# Antibody mutations against a Nocardiaceae hotdog domain protein

The surface covered by this antibody Fv belonged to a hotdog domain-containing protein from Nocardiaceae. It took in the end of one helix and the loop leading out of it, flanked by the N-terminal strand and a helix near the C-terminus.

Target sequence: MYRATLPLTHRPARDGSAVEAAHVPAYLALELASQAWADALSHASAGRLTAMDVMIVNVTSNFSRELLVGVADVEVSVTKVGRSSFSVDVAIDQHGERAALASFTLVRVVDGSASALTEDHRRVLDTLR

Starting design: VH: QVQLQESGPGLVKPSETLSLTCTVSGFLDKNSVIHWVRQAPGKGLEWLGVITLVGLSNYNTPFTSRLTISVDTSKNQFSLKLSSVTAADTAVYYCARGRLFPLDHWGQGTLVTVSS VL: EIVLTQSPDFQSVTPKEKVTITCRASQSVSLFLHWYQQKPDQSPKLLIKHAITLESGIPSRFSGSGSGTDFTLTINSLEAEDAATYYCQQYYGYPLTFGQGTKLEIK

Predicted structure:
């Protein structure tokens, strides 16, 4: 599995001003989760399996605690590996407590078509289990 | 605990191939990768490339035509070969372990001098 | 390629003073930045990971801050043993790159 500490912050408001609320909307946490699994894949494969190589076909999430501006600890793990697809869980913790869990199903795509994972891809995904 | 040791010839002639081995003792978890970094005398750190335990590698752009990094997991050995060397390749060469990242364990380094 | 520019290149410092070293990236690297310390004739040693997290065993006088393009390594109350060259390193994208280094010497 892959672990990192990442910023969890607001985007600027549409007029360019700062958003000052302490709470972070769930969609920004899902954006953080996507960055986390993309980084995990890229680093575990030395850049040979990246977000450009896959398509998200399903996302499920559970938000168990309020998300706050600051930093979040993320943990990325591969949970299932199919023929052309695999599943990734991203756990988001703040202050030692679980705040969110997002589960992604990803399909390898080549020239717009689902394509079988290679043996190298399977070995990379095993390192992230 | 993980220890890394670079080994290889300290002197290489111009135009020949520099060949180094990184031997790792201790446990490497499956998320570990091995990087090669060099440092010319009096200069900063230069990243050369990385290899995963499954043999996938990535190289710094100037080295893509000359550099080969490989792994023999049965011996916990990682090799670096840099072909067609010049005096500009004189440096201390390090191998370093990352648990994906950061580089938390470094070898002691080995000086390689390219000279006639 | 993501270029990391450190400031200053060199600083002569007095013990017990606060020292700051900056690292500026040519594009955003989020928090994907590490700091290393290299003492003369030694291998680099990891100090700060993910821009802000102190590595285990590193004295609490070291801290990191920043995100995106501007990062700072701070040494609160410098000690003589902190004389070294300090490097930032990004792992946001390939190729991985280091800053040019900041050398600290004790007055």
């Amino acid at each position: 599995m892959y672990r990192a500490t990442l910023p969890l912050t607001h985007r600027p408001a549409r007029d360019g001003s700062a958003v000052e609320a302490a709470h972070v909307p769930a969609y920004l946490a899902l954006e953080l989760a996507s960055q986390a699994w993309a980084d995990a894949l890229s680093h575990a494969s030395a850049g040979r399996l990246t977000a450009m190589d896959v398509m998200i076909v399903n996302v499920t999430s559970n938000f168990s605690r309020e998300l706050l501006v600051g930093v979040a600890d993320v943990e990325v793990s591969v949970t299932k590996v199919g023929r052309s697809s695999f599943s990734v869980d991203v756990a988001i913790d703040q202050h030692g407590e679980r705040a969110a869990l997002a589960s992604f199903t990803l399909v390898r795509v080549v020239d717009g078509s689902a394509s079988a994972l290679t043996e190298d891809h399977r070995r990379v995904l095993d390192t992230l289990r | 605990q993980v220890q890394l040791q670079e080994s290889g010839p300290g002197l290489v002639k111009p135009s020949e191939t520099l060949s180094l081995t990184c031997t790792v003792s201790g446990f490497l978890d499956k998320n570990s990768v091995i990087h090669w970094v060099r440092q010319a005398p009096g200069k900063g750190l230069e990243w050369l490339g990385v290899i995963t335990l499954v043999g996938l590698s990535n190289y710094n752009t100037p080295f893509t035509s000359r550099l080969t990094i490989s792994v023999d997991t049965s011996k916990n050995q990682f090799s670096l070969k840099l072909s067609s060397v010049t005096a500009a390749d004189t440096a201390v060469y390090y191998c370093a372990r990352g648990r994906l990242f950061p580089l938390d364990h470094w070898g002691q380094g080995t000086l390689v001098t390219v000279s006639s | 390629e993501i270029v990391l520019t450190q400031s200053p290149d060199f600083q002569s410092v007095t013990p017990k003073e606060k020292v700051t070293i900056t690292c500026r990236a040519s594009q955003s690297v989020s928090l994907f930045l590490h700091w290393y310390q290299q003492k003369p004739d030694q291998s680099p040693k990891l100090l700060i990971k993910h821009a802000i997290t102190l590595e285990s065993g590193i004295p609490s006088r070291f801290s990191g801050s920043g995100s995106g393009t501007d990062f700072t390594l701070t040494i609160n109350s410098l000690e003589a043993e902190d004389a070294a060259t300090y490097y930032c390193q990004q792992y946001y994208g390939y190729p991985l790159t280091f800053g040019q280094g900041t050398k600290l010497e004790i007055k």

All structures and binding effects described here were predicted by computer, and none was measured in a laboratory. Antibody residues carry H: for the heavy chain or L: for the light chain, and target residues have no prefix. Numbering runs sequentially along each chain rather than following an antibody scheme. Each candidate was built from, and compared with, the best design so far, called the template.

1. L:Y94D replaced a CDR-L3 tyrosine that rested against A46 and G47 in the target's loop. Once it was introduced, the antibody became a far weaker binder in the prediction. No reliable pose emerged, so there were no new contacts to read. Alanine and glycine leave their backbone accessible to a flat ring, and a short, charged aspartate was probably a poor cover for such a surface.

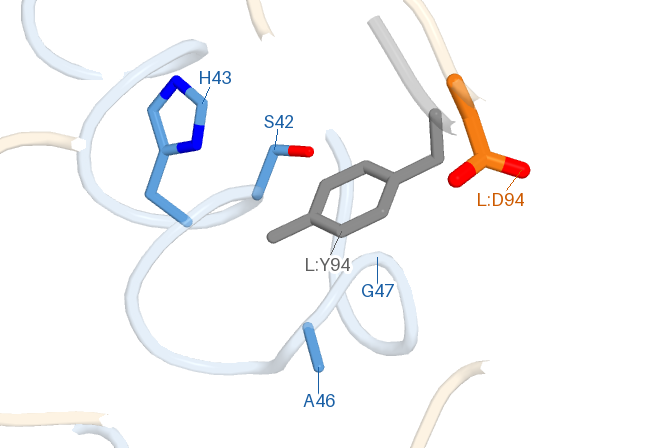
L:Y94D laid onto the template's pose, with the old side chain in gray, the new one in orange, and target residues S42, H43, A46 and G47 in blue. Only one of the repeated predictions is pictured each time, with dashes for its possible hydrogen bonds; a bond that most other predictions lack is treated as absent in the text.

2. L:Y94P exchanged the same tyrosine over A46 and G47 for proline. Predicted affinity turned out much lower, and the antibody's placement was uncertain. Proline is nonpolar, but it likely lacked the reach of the aromatic ring and may also have strained the CDR.

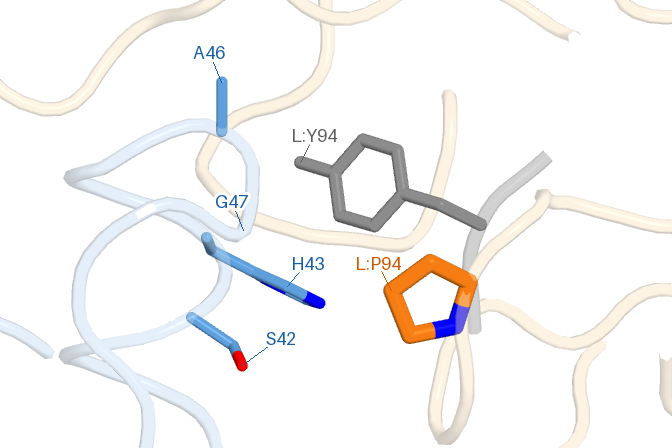
L:Y94P beside target residues S42, H43, A46 and G47.

3. L:Y94Q put glutamine in place of the ring that covered A46 and G47. The computed binding call was a large loss, again without a dependable pose. With charged, cyclic and neutral polar replacements all faring badly, the simplest inference was that the tyrosine itself mattered. It stayed in the template.

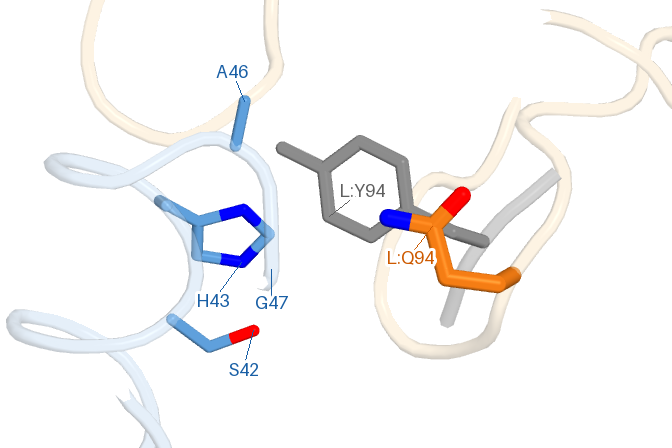
L:Y94Q laid onto the template's pose, near S42, H43, A46 and G47.

4. H:L56S shortened a CDR-H2 leucine that nestled against S45, R48 and D120. Swapped into the template, the change severely impaired predicted binding, and the complex could not be modelled with confidence. Leucine had spanned the space between the target's loop and its C-terminal helix, which serine was probably too small to fill.

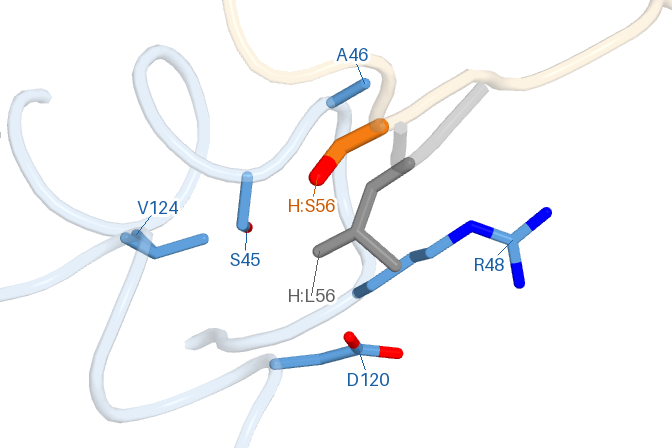
H:L56S among target residues S45, A46, R48, D120 and V124.

5. H:N58D altered a CDR-H2 asparagine that lay against A46 and hydrogen-bonded to its backbone. With this mutation, the antibody was predicted to become a much weaker binder, with no trustworthy pose. Aspartate has nearly the same shape, but its charged side chain cannot donate a hydrogen bond, so it may have sat badly beside a backbone carbonyl.

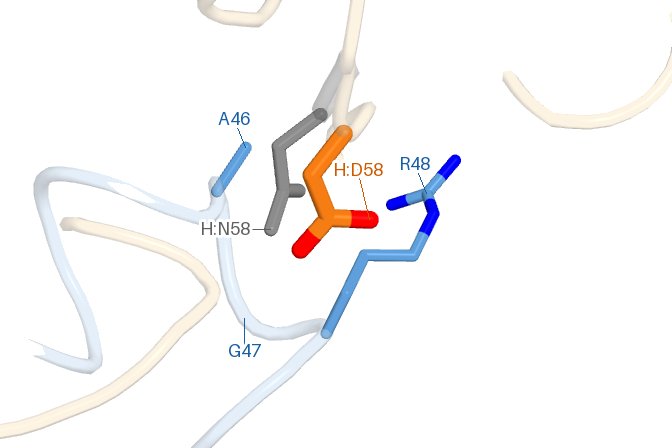
H:N58D next to target residues A46, G47 and R48.

6. H:S57E changed the neighbouring serine, whose backbone hydrogen-bonded to R48. Modelled affinity came out essentially unchanged, and the serine was retained. Glutamate preserved the backbone bond and added a salt bridge to R48, while L:H50 lost contact with A4 and L:I52 with V71. Those losses, or the cost of taking water away from the charges, may have cancelled any benefit.

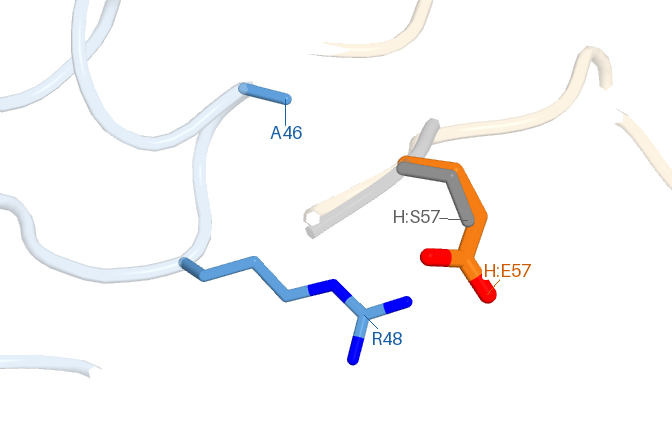
H:S57E with target residues A46 and R48.

7. H:K30Y replaced a CDR-H1 lysine that leaned on D126 and T127 and hydrogen-bonded to the D126 backbone. The predicted binding call was a loss. Tyrosine only grazed T127, and the pose shifted. H:L100 gained contact with A4 and L:H50 with L6, but H:V54 left R123, and H:L56 left R48 and D120. The added contact with the strand apparently did not repay what was lost around the C-terminal helix.

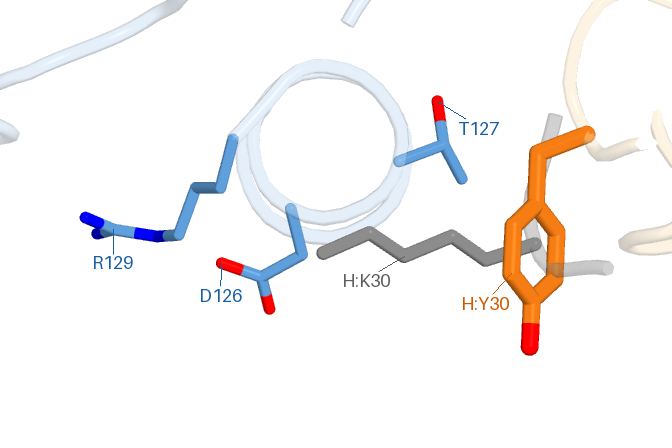
H:K30Y alongside target residues D126, T127 and R129.

8. H:V50W put tryptophan where a CDR-H2 valine just brushed A46. Placed in the template, it sharply impaired computed binding and left no convincing pose. The valine's light contact need not have meant spare room, and the bulky ring probably crowded the target's loop or nearby antibody residues.

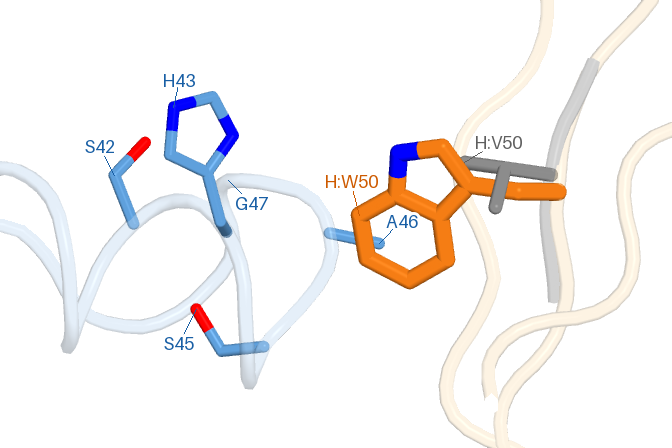
H:V50W laid onto the template's pose, near S42, H43, S45, A46 and G47.

9. H:G98S added a side chain to a CDR-H3 glycine that had no consistent contact with the target. Once it was introduced, the antibody became a tighter binder in the model, and this candidate became the template. Serine itself hardly reached H43, but the H:N31 backbone now hydrogen-bonded to that histidine, H:V33 settled against it, and H:T52 met A46. Packing was lost between H:L100 and A44, L:F32 and L6, and L:H50 and A4. The benefit seemed indirect, perhaps because replacing a flexible glycine steadied the CDRs around H43.

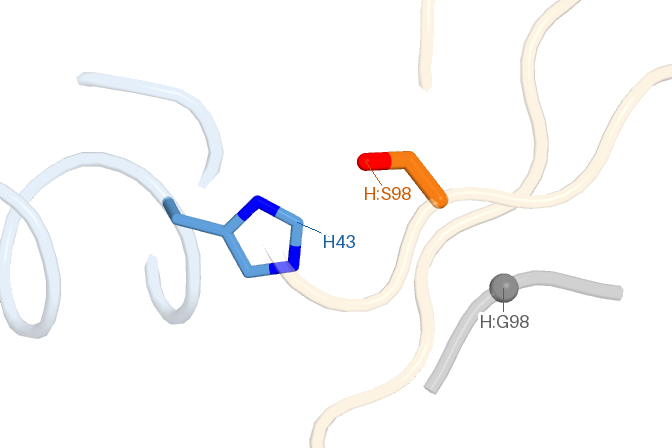
H:G98S and target residue H43.

10. H:L56T substituted threonine for the leucine touching S45, R48 and D120. Predicted affinity turned out lower, so leucine stayed. Threonine still met S45 and R48 but fell short of D120, and H:T52 lost its contact with S45. Together with the serine result, this suggested that the position needed leucine's longer, nonpolar side chain.

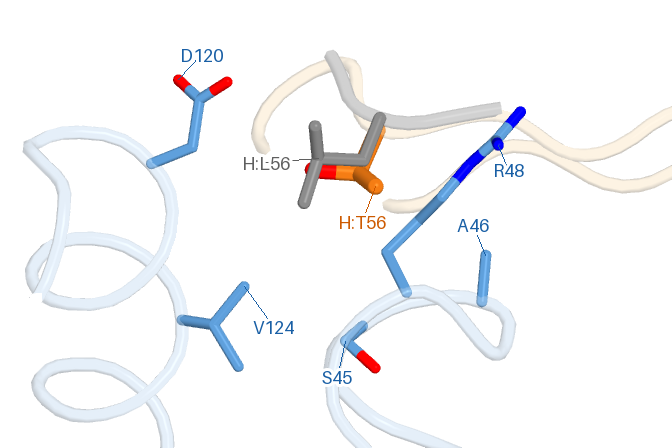
H:L56T among target residues S45, A46, R48, D120 and V124.

11. H:S57T added a methyl group to the serine whose backbone bonded to R48. The computed binding call was no real change, and the template stood. Threonine made the same hydrogen bond, as might be expected of an interaction that did not use the side chain.

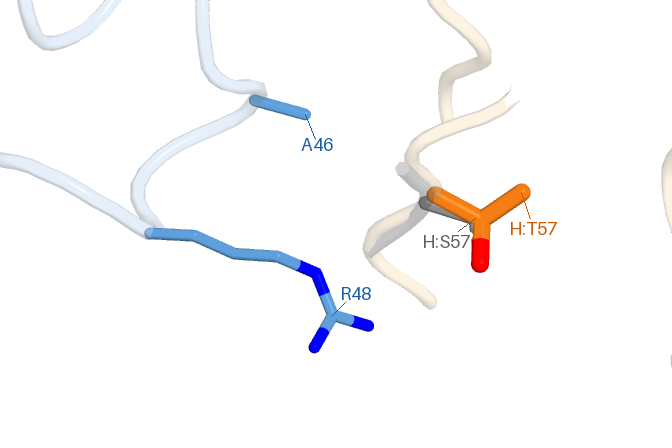
H:S57T with target residues A46 and R48.

12. H:V33T replaced a CDR-H1 valine that now lay against H43. Swapped into the template, the change did not appreciably alter predicted binding and was not kept. Threonine only skimmed H43, while L:H50 lost packing with L6 and L:I52 with P7. The contacts did not explain why these losses cost so little.

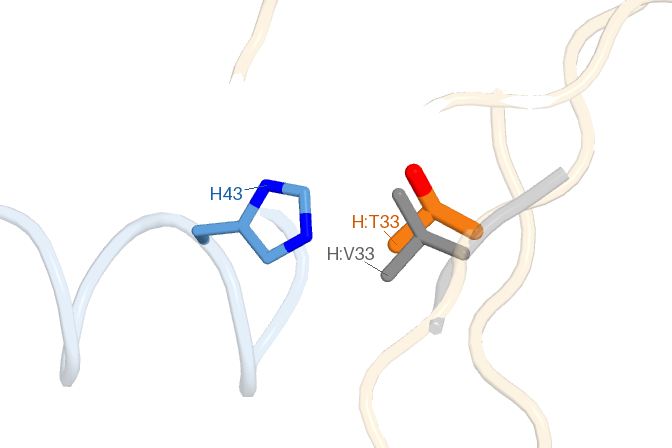
H:V33T beside target residue H43.

13. H:N58G removed the asparagine side chain that touched A46 and bonded to its backbone. With glycine there, the antibody became a far weaker predicted binder. Little contact with A46 remained at this position, and new packing between L:Y94 and S42 evidently did not compensate. Both glycine and aspartate lacked the side-chain amide, which pointed to its hydrogen bond as the important feature.

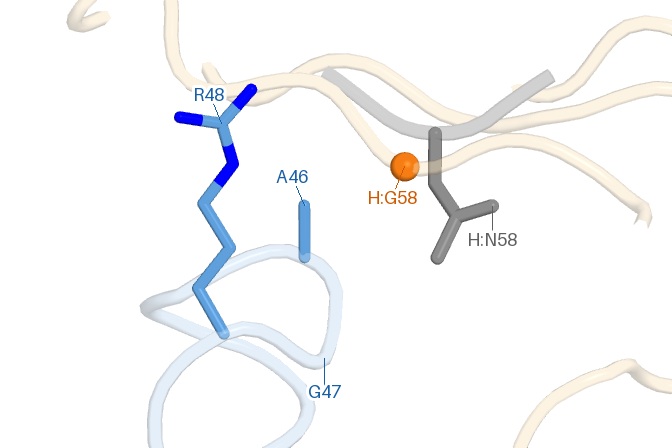
H:N58G next to target residues A46, G47 and R48.

14. L:F32K put lysine in place of a CDR-L1 phenylalanine that pressed against D39. Modelled affinity turned out higher, and the mutation joined H:G98S in the template. Lysine formed a salt bridge with D39. The likely reason for the gain was that a carboxylate previously facing a nonpolar ring now had an oppositely charged partner.

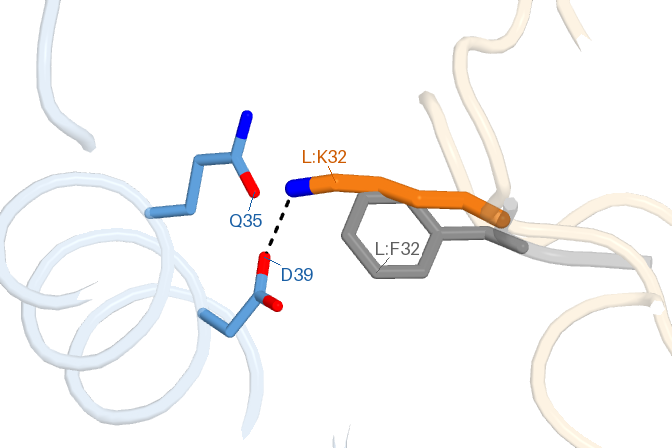
L:F32K with target residues Q35 and D39.

15. H:S57T was tried on the updated template, where the serine backbone still bonded to R48. The predicted binding call was again no change, and serine remained. The bond survived, as in the other candidates at this position, supporting the idea that the main chain did the useful work.

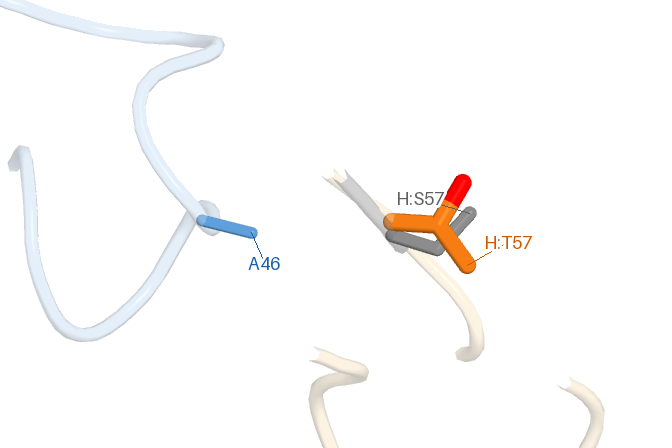
H:S57T near target residue A46.

16. H:L100P changed a CDR-H3 leucine that, in this template, rested on Y2 and R3. The swap left computed binding about where it was and was not carried forward. Proline lay against Y2 and H43 and made a backbone hydrogen bond to H43, while H:R99 lost its own backbone bond to that residue. This looked like a roughly even trade.

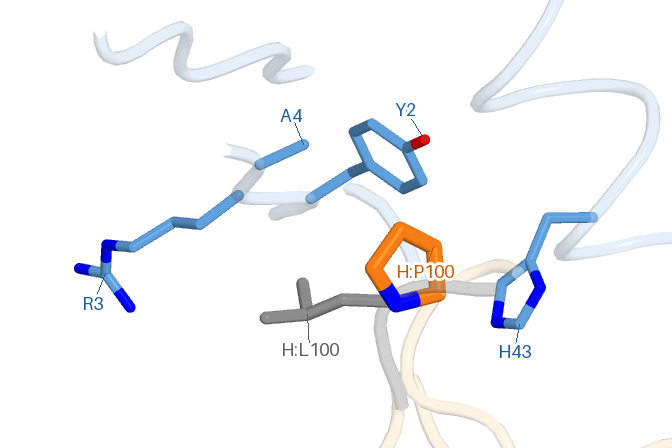
H:L100P among target residues Y2, R3, A4 and H43.

17. H:L100S replaced the same leucine on Y2 and R3 with serine. Once it was introduced, the antibody was predicted to bind more tightly, and the mutation was kept. Serine sat against Y2 and A4, and its backbone hydrogen-bonded to Y2 and H43. H:R99 again lost its bond to H43, but H:S98 now bonded to that histidine through both backbone and side chain. Being smaller than leucine and less constrained than proline, serine may have let CDR-H3 settle into a better hydrogen-bonding position.

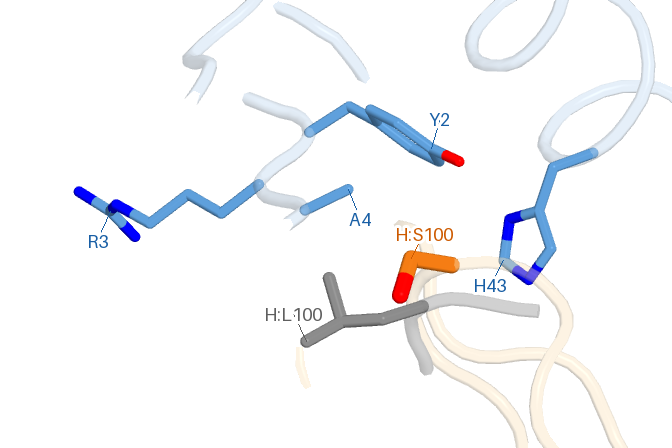
H:L100S among target residues Y2, R3, A4 and H43.

The best design overall combined H:G98S, L:F32K and H:L100S. It was predicted to bind far better than the starting design, and its interface was modelled with confidence.

Final design: VH: QVQLQESGPGLVKPSETLSLTCTVSGFLDKNSVIHWVRQAPGKGLEWLGVITLVGLSNYNTPFTSRLTISVDTSKNQFSLKLSSVTAADTAVYYCARSRSFPLDHWGQGTLVTVSS VL: EIVLTQSPDFQSVTPKEKVTITCRASQSVSLKLHWYQQKPDQSPKLLIKHAITLESGIPSRFSGSGSGTDFTLTINSLEAEDAATYYCQQYYGYPLTFGQGTKLEIK

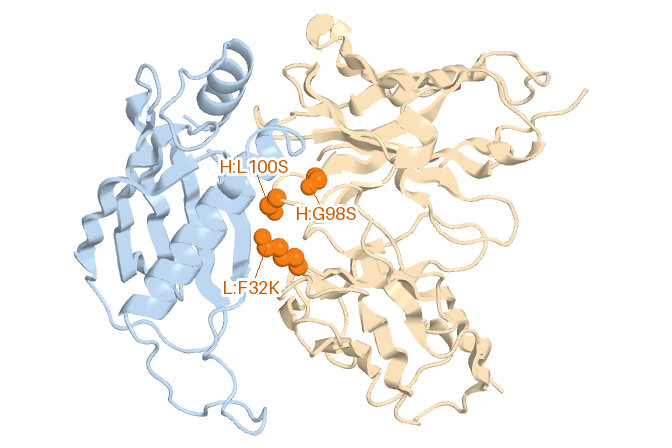
The whole final complex, with the target in pale blue, the antibody in pale orange, and the side chains that differ from the start as orange spheres.

Against this target, the predictions favored a close fit around H43. That meant small serines at H:98 and H:100, a backbone hydrogen bond from H:N31, and packing from H:V33 and the ring of H:F101. On the same helix, D39 was better served by a positively charged lysine at L:32 than by phenylalanine.

Along the stretch from S45 to R48, the predictions favored an aromatic ring at L:94, an asparagine amide at H:58, and a leucine at H:56 long enough to reach D120. H:57 tolerated serine, threonine or glutamate, and a salt bridge there brought no net predicted gain. The changes to avoid were removing the L:Y94 ring, shortening H:L56, losing the H:N58 amide, putting tryptophan's bulk at H:50, and trading H:K30 for tyrosine.